# Designing a nanobody against a Bacteroidota lipocalin-like protein

The target is a lipocalin-like domain-containing protein from Bacteroidota.

Target sequence: MSNSLVGQWRADVNDNSTMNLYGDIIMEFQPNGNLIYTVFEEGNKSIIYLNYEIVDNYLITDQPSEPKKEITAFRLVDSTLELNYDGNKSVFIRIK

Starting nanobody, numbered sequentially along the chain: QVQLVESGGGLVQAGGSLRLSCAVSGRGALIKVIGWFRQAPGKEREFVATIRTSDDATLYADSVKGRFTISRDTAKNMVFLQMNSLKIEDTALYYCAVSLNPDGILGTSDSDYNYWGQGTQVTVSS

Structure prediction before any mutation:
Amino acid sequence: MSNSLVGQWRADVNDNSTMNLYGDIIMEFQPNGNLIYTVFEEGNKSIIYLNYEIVDNYLITDQPSEPKKEITAFRLVDSTLELNYDGNKSVFIRIK
Amino acid sequence: QVQLVESGGGLVQAGGSLRLSCAVSGRGALIKVIGWFRQAPGKEREFVATIRTSDDATLYADSVKGRFTISRDTAKNMVFLQMNSLKIEDTALYYCAVSLNPDGILGTSDSDYNYWGQGTQVTVSS
């Protein structure tokens, strides 16, 4: 395991801010720097592919076709991943 | 889980102005591109304007360049279409649409957008 985020994390459906920002999704952080969102949409799912790196407590994400990287502060507490994107908190729970 | 609500449509005289609003809720961190389309009676839905959330880059249909302006209020998760120098041919049902497309391309086709509003009617009279 190359970093603490590797694995799968599901949005906490009981957290209103998380649902407003992401909805019900799974984030998969792979050791190779790939980040995959699985987005659940009324009986279907969509896949979003990103790249990521970690610098201190910052998650830096990049979609290959976008001109700018996004920077998100994060905090790990046990099996909970808290993200803070531009002052907006979200909560994810490790599922793998 | 994305909801889009258009407002601001109405009846306006040719040469007048109107400002459409689109309130976007749900999955705000995943939305990459937001656009406006329109559909006149008996015609196919056509592209009007689009904006990318990461850098506010915009693209307009040739028929509206210089008259229409798309903009965002990021704090309120709102997208606007300011329509000036309105013409009778601008009469249509105007739709807001969003794309989660990971490539972030400013799409001009219906198939580039994942979620659609119900539309707001704009009627331009002489």

All structures and effects described here are computed predictions, untested by experiment.

## The edge around target Glu41

Problem: What does L100R/Y115I, in the binder's CDR3, do to the starting design?

Solution: It is predicted to weaken binding, and the nanobody cannot be placed reliably. Binder Tyr115 originally rests against target Glu41 and hydrogen-bonds to it, while binder Leu100 only grazes the target. Isoleucine cannot supply that bond, but either change could be responsible. The start remains the running best.

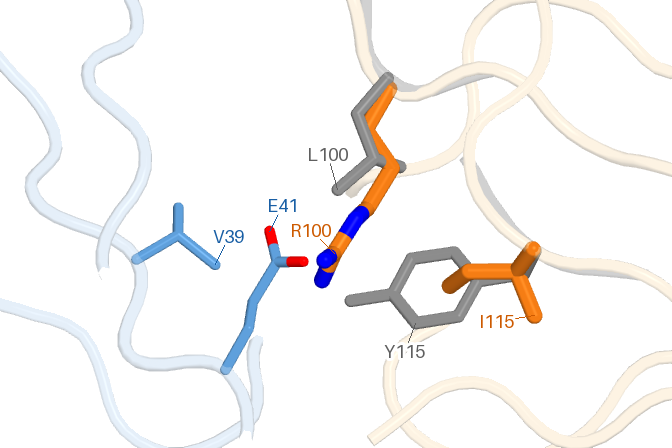
L100R/Y115I is overlaid on the earlier pose, with old side chains gray, new ones orange, and target Val39 and Glu41 blue. Each close-up shows one of several predicted models, with close polar atoms joined by dashes; the discussion ignores those that don't recur across predictions.

Problem: How does A29M/Y115K compare?

Solution: Computed binding is about level, so neither change is kept. Binder Met29 retains alanine's contacts with target Leu21 and Tyr22 and also reaches target Tyr85. Binder Lys115 replaces tyrosine's contacts with a salt bridge to target Glu41. Meanwhile binder Lys32 loses its bridge to target Glu70, which may offset any gain.

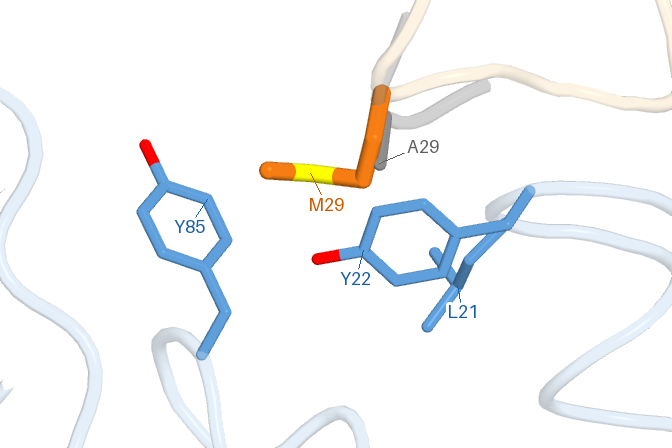
A29M is shown with target Leu21, Tyr22 and Tyr85.

## The target's Gln63–Glu70 stretch and Leu21 patch

Problem: What follows from R52S/S54P in CDR2?

Solution: Predicted affinity increases greatly, making this the running best. The old residues only brush the target. Now binder Ser52 hydrogen-bonds to target Lys68, binder Pro54 lies against target Lys68 and Glu70, and binder Asp55 gains a salt bridge to that lysine, although contacts with target Gln63 and Ser65 are lost. Removing a bulky positive residue may let the lysine approach, but the two changes are not tested separately.

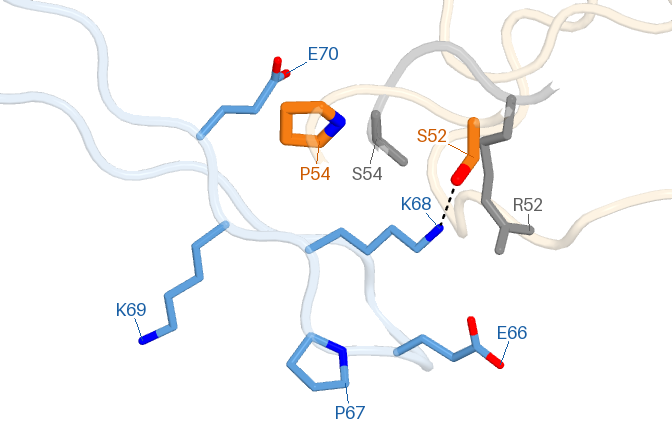
R52S/S54P appears beside target Glu66 through Glu70.

Problem: With those changes in place, what does S52R/I105R do?

Solution: Computed binding goes down sharply. Binder Arg52 trades serine's bond to target Lys68 for a salt bridge with target Glu66, while binder position 105 stays marginal. A new salt bridge is no guarantee of progress, and the pair is dropped.

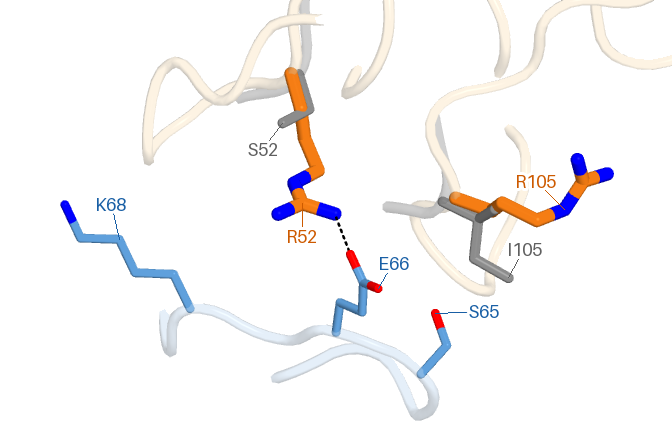
S52R/I105R is drawn with target Ser65, Glu66 and Lys68.

Problem: How does the running best respond to A29W/G104S?

Solution: The pair is predicted to impair binding severely, leaving no dependable pose. Binder Ala29 nestles against target Leu21, Tyr22 and Tyr85, where tryptophan may be too large. Binder Gly104 has no lasting contact, though replacing it could reshape CDR3.

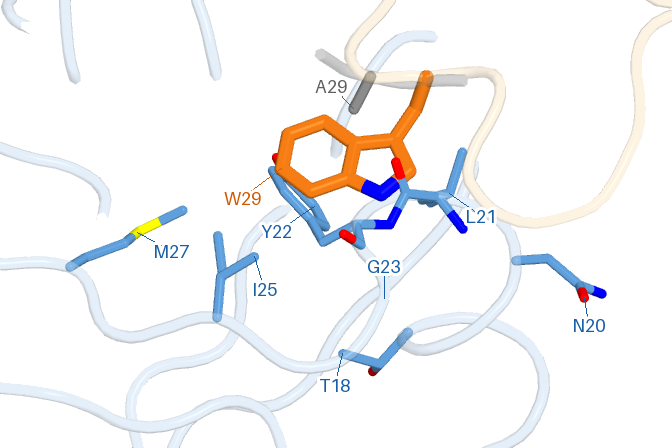
A29W is overlaid on the earlier pose near target Leu21, Tyr22 and Ile25.

Problem: What is the effect of I105R/D112E in CDR3?

Solution: It is predicted to strengthen binding, and both changes join the running best. Neither new residue touches the target steadily, so their own contacts do not explain the gain. Elsewhere, target Gln63 gains packing from binder Lys32 and a hydrogen bond from binder Asn101. Since Arg105 is tolerated here, S52R is the likelier cause of the loss with S52R/I105R.

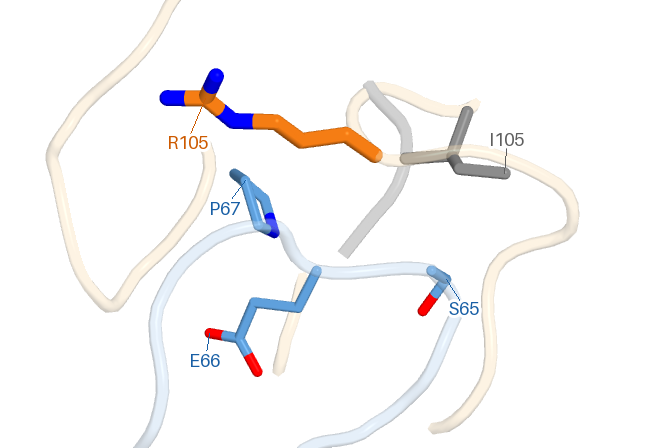
I105R is shown with target Ser65, Glu66 and Pro67.

## CDR1, CDR2 and CDR3 across the site

Problem: Where does G104L/Y115F take the design?

Solution: Predicted affinity decreases steeply, and the binding arrangement becomes uncertain. Phenylalanine lacks the hydroxyl that binder Tyr115 can offer target Glu41. Leucine at binder position 104, near target Ser65, may also restrict a turn that glycine allows.

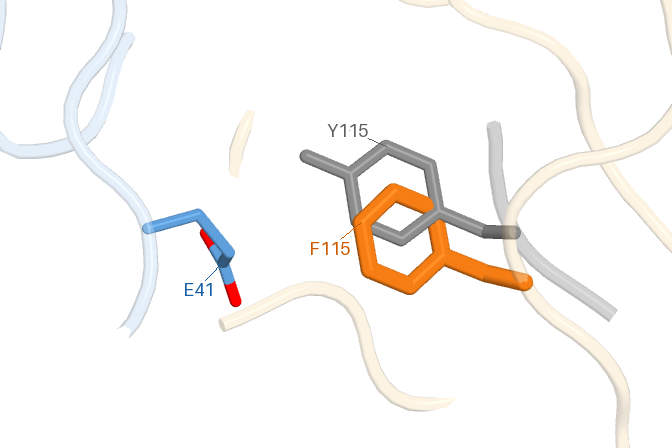
Y115F is drawn beside target Glu41.

Problem: What happens with R27D/N101G?

Solution: Computed binding goes far down, with no trustworthy pose. In the running best, binder Arg27 hydrogen-bonds to the backbone of target Tyr22 and Phe40 and forms a salt bridge with target Glu41. Aspartate is shorter and would probably repel that glutamate. Glycine also removes the side chain with which binder Asn101 meets target Ile48 and Gln63.

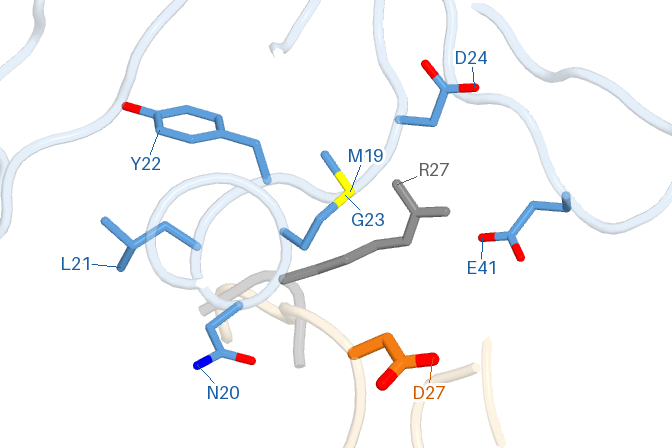
R27D is overlaid on the earlier pose near target Tyr22, Asp24 and Glu41.

Problem: How does D55Y/P102A fare?

Solution: It is predicted to weaken binding greatly, and no clear placement emerges. Binder Asp55 lies against target Lys68, so tyrosine removes a complementary charge. Binder Pro102 has little contact with target Gln63 and Ser65, but its rigid ring may hold CDR3 in shape.

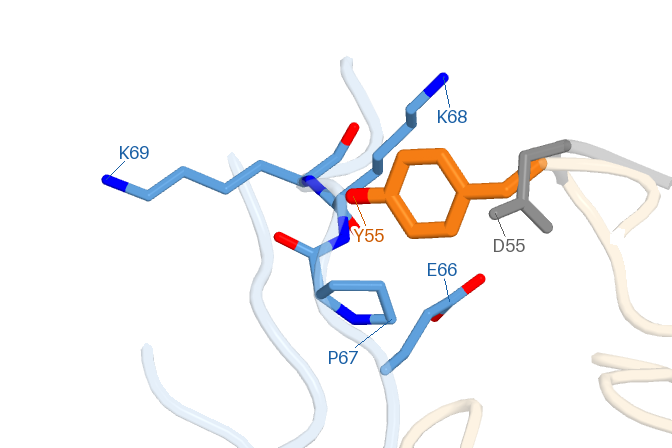
D55Y is overlaid on the earlier pose beside target Glu66 through Lys69.

Problem: What does R27K/N101G do?

Solution: Predicted affinity decreases markedly. Binder Lys27 keeps the positive charge and the backbone bond to target Asn20, but loses arginine's bonds to target Tyr22, Phe40 and Glu41. Binder Gly101 loses the bond to target Gln63, and new hydrogen bonds from binder Asp103 and Gly104 do not compensate. Arginine's several donor groups may matter beyond its charge, though N101G could share the blame.

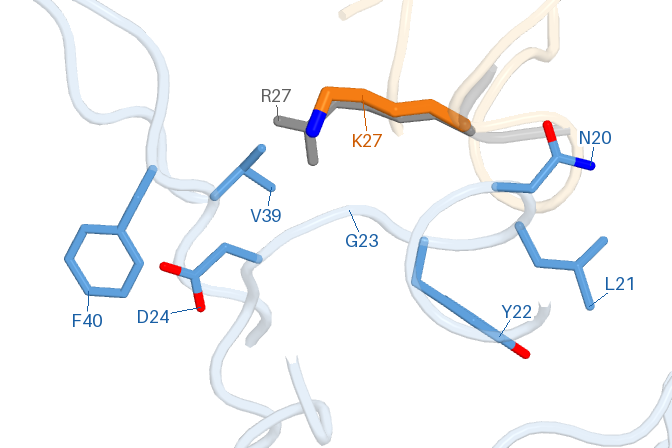
R27K is shown with target Asn20, Tyr22, Val39 and Phe40.

Problem: What comes of L30F/K32R in CDR1?

Solution: Computed binding goes down heavily, and the pose is unresolved. Binder Leu30 fits against target Tyr22 and Tyr37, while binder Lys32 pairs with target Glu66 and Glu70. Both changes preserve chemical class but add bulk, suggesting that shape matters at one or both sites.

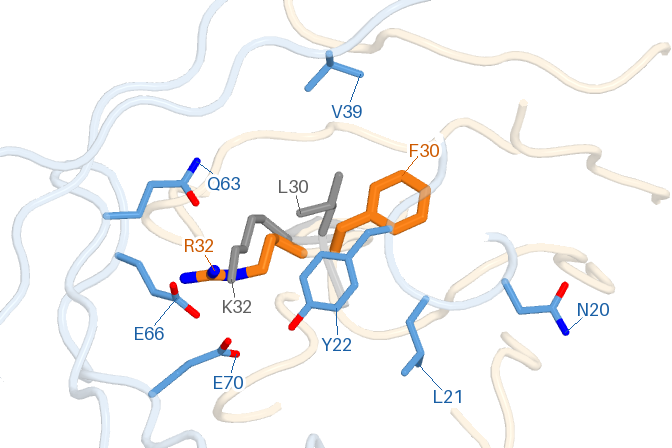
L30F/K32R is overlaid on the earlier pose with target Tyr22, Gln63, Glu66 and Glu70.

Problem: How does G26H/R27E compare with the running best?

Solution: It is predicted to impair binding severely and yields no reliable complex. Binder Gly26 only skims target Asn20. Glutamate at binder position 27, like aspartate, cannot donate arginine's hydrogen bonds and would bring negative charge toward target Glu41. Histidine's share in the loss is unknown.

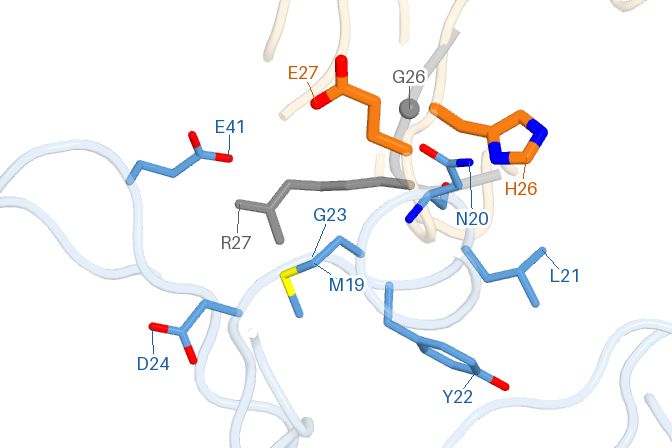
G26H/R27E is overlaid on the earlier pose near target Asn20, Tyr22 and Glu41.

Problem: What is the result of N101Y/P102H?

Solution: Predicted affinity decreases. Binder His102 makes hydrogen bonds to target Gln63, Ser65 and Glu66, where proline has only slight contact. However, binder Tyr101 gives up asparagine's packing against target Ile48 and its bond to target Gln63, which may be worth more.

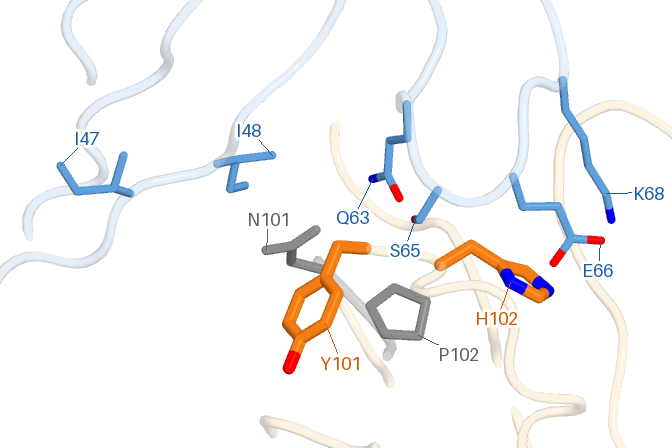
N101Y/P102H appears with target Ile48, Gln63, Ser65 and Glu66.

## CDR1 along target Asn20 and Leu21

Problem: What does G28M/G104S do?

Solution: Computed binding goes down sharply, without a credible pose. Binder Gly28 bonds backbone to backbone with target Asn20 and Leu21, which methionine could in principle also do. Every design replacing binder Gly104 has fared badly, so suspicion falls there too.

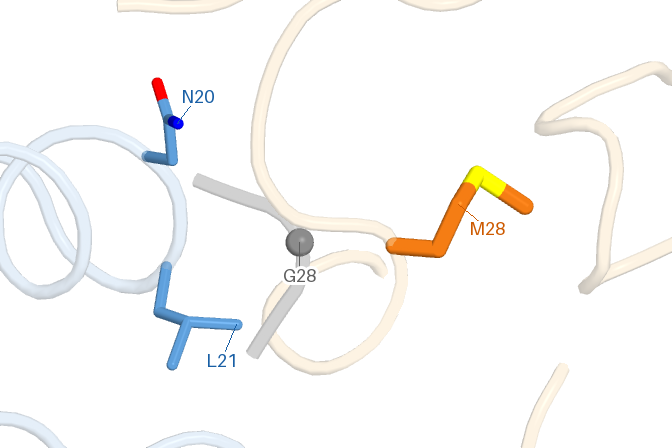
G28M is overlaid on the earlier pose beside target Asn20 and Leu21.

Problem: How about G28N/L30P?

Solution: This pair is predicted to weaken binding greatly, and the nanobody's position is again uncertain. Proline would likely sacrifice binder Leu30's packing against target Tyr22 and Tyr37. It may also bend the neighbouring backbone away from target Asn20 and Leu21, though G28N cannot be cleared.

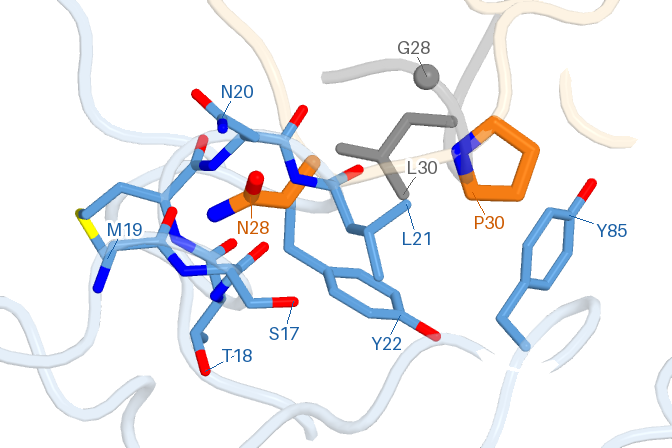
G28N/L30P is overlaid on the earlier pose with target Asn20, Leu21, Tyr22 and Tyr85.

Problem: What follows from G28L/P54S?

Solution: Computed binding goes up, and this becomes the running best. Binder Leu28 keeps both backbone bonds, so glycine is not required there. Binder Pro54 has only slight contact by this stage, whereas Ser54 hydrogen-bonds to target Glu66 and rests against target Pro67. Binder Arg27 also regains packing with target Val39. Either change could supply the gain.

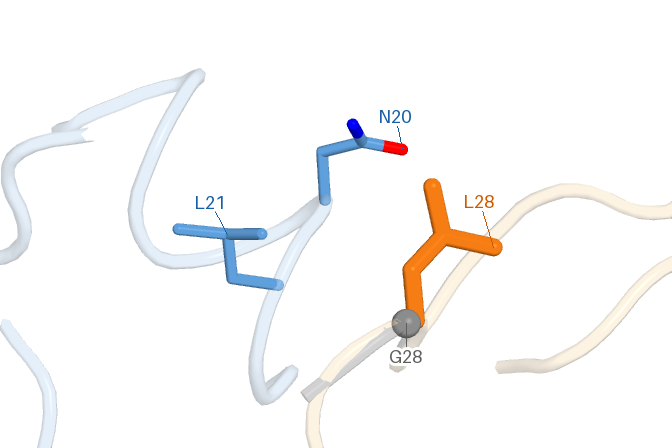
G28L is shown with target Asn20 and Leu21.

Problem: On that background, what does R27F/D103S do?

Solution: It is predicted to impair binding and is not kept. Binder Phe27 preserves the backbone bond to target Asn20 and the packing against target Tyr22, Gly23 and Val39, but loses arginine's side-chain hydrogen bonds and salt bridge. Packing alone may be only a partial substitute. Target Ser65 also loses its light contact with binder position 103 and its bond to binder Pro102.

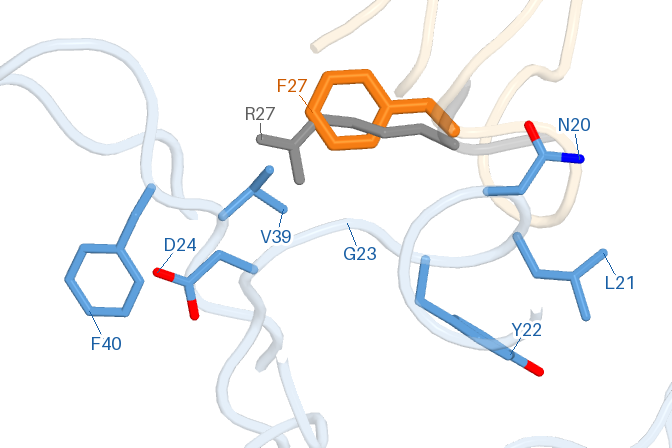
R27F is drawn with target Tyr22, Gly23, Val39 and Phe40.

## The whole interface

The best design overall carries G28L/R52S/I105R/D112E, with position 54 back to serine. Its predicted binding is far stronger than the start's, and its interface is modelled with confidence.

Final sequence: QVQLVESGGGLVQAGGSLRLSCAVSGRLALIKVIGWFRQAPGKEREFVATISTSDDATLYADSVKGRFTISRDTAKNMVFLQMNSLKIEDTALYYCAVSLNPDGRLGTSDSEYNYWGQGTQVTVSS

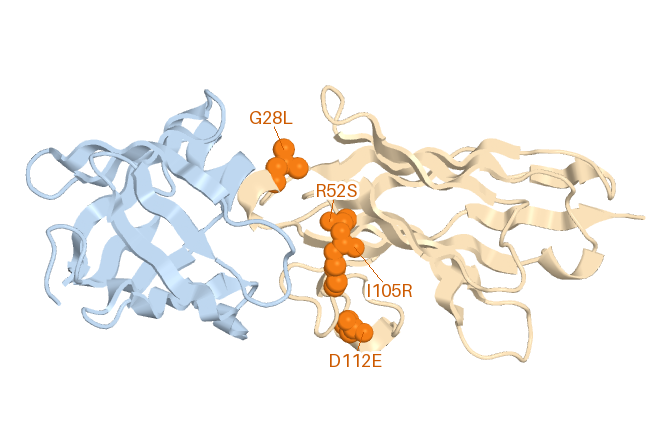
The final complex shows the target in pale blue and the binder in pale orange, with side chains that differ from the start as orange spheres.

The predictions favor a CDR1 whose backbone at positions 27 to 29 pairs with target Asn20 and Leu21. Binder Arg27 supplies packing, hydrogen bonds and a charge partner for target Glu41. Position 28 accepts leucine, while small Ala29 and aliphatic Leu30 cover the patch around target Tyr22. Binder Lys32 complements target Glu70.

In CDR2, the predictions favor small polar serines at 52 and 54, near target Glu66 to Lys68. In CDR3, they favor Asn101 against target Ile48 and Gln63, Pro102 beside target Ser65, a flexible Gly104, and Tyr115 as a donor to target Glu41.

They disfavor designs with acidic residues at binder position 27, arginine at 52, large aromatics at 29 or 30, proline at 30, or any side chain at 104. Because the changes come in pairs, each of these single-position preferences remains an inference.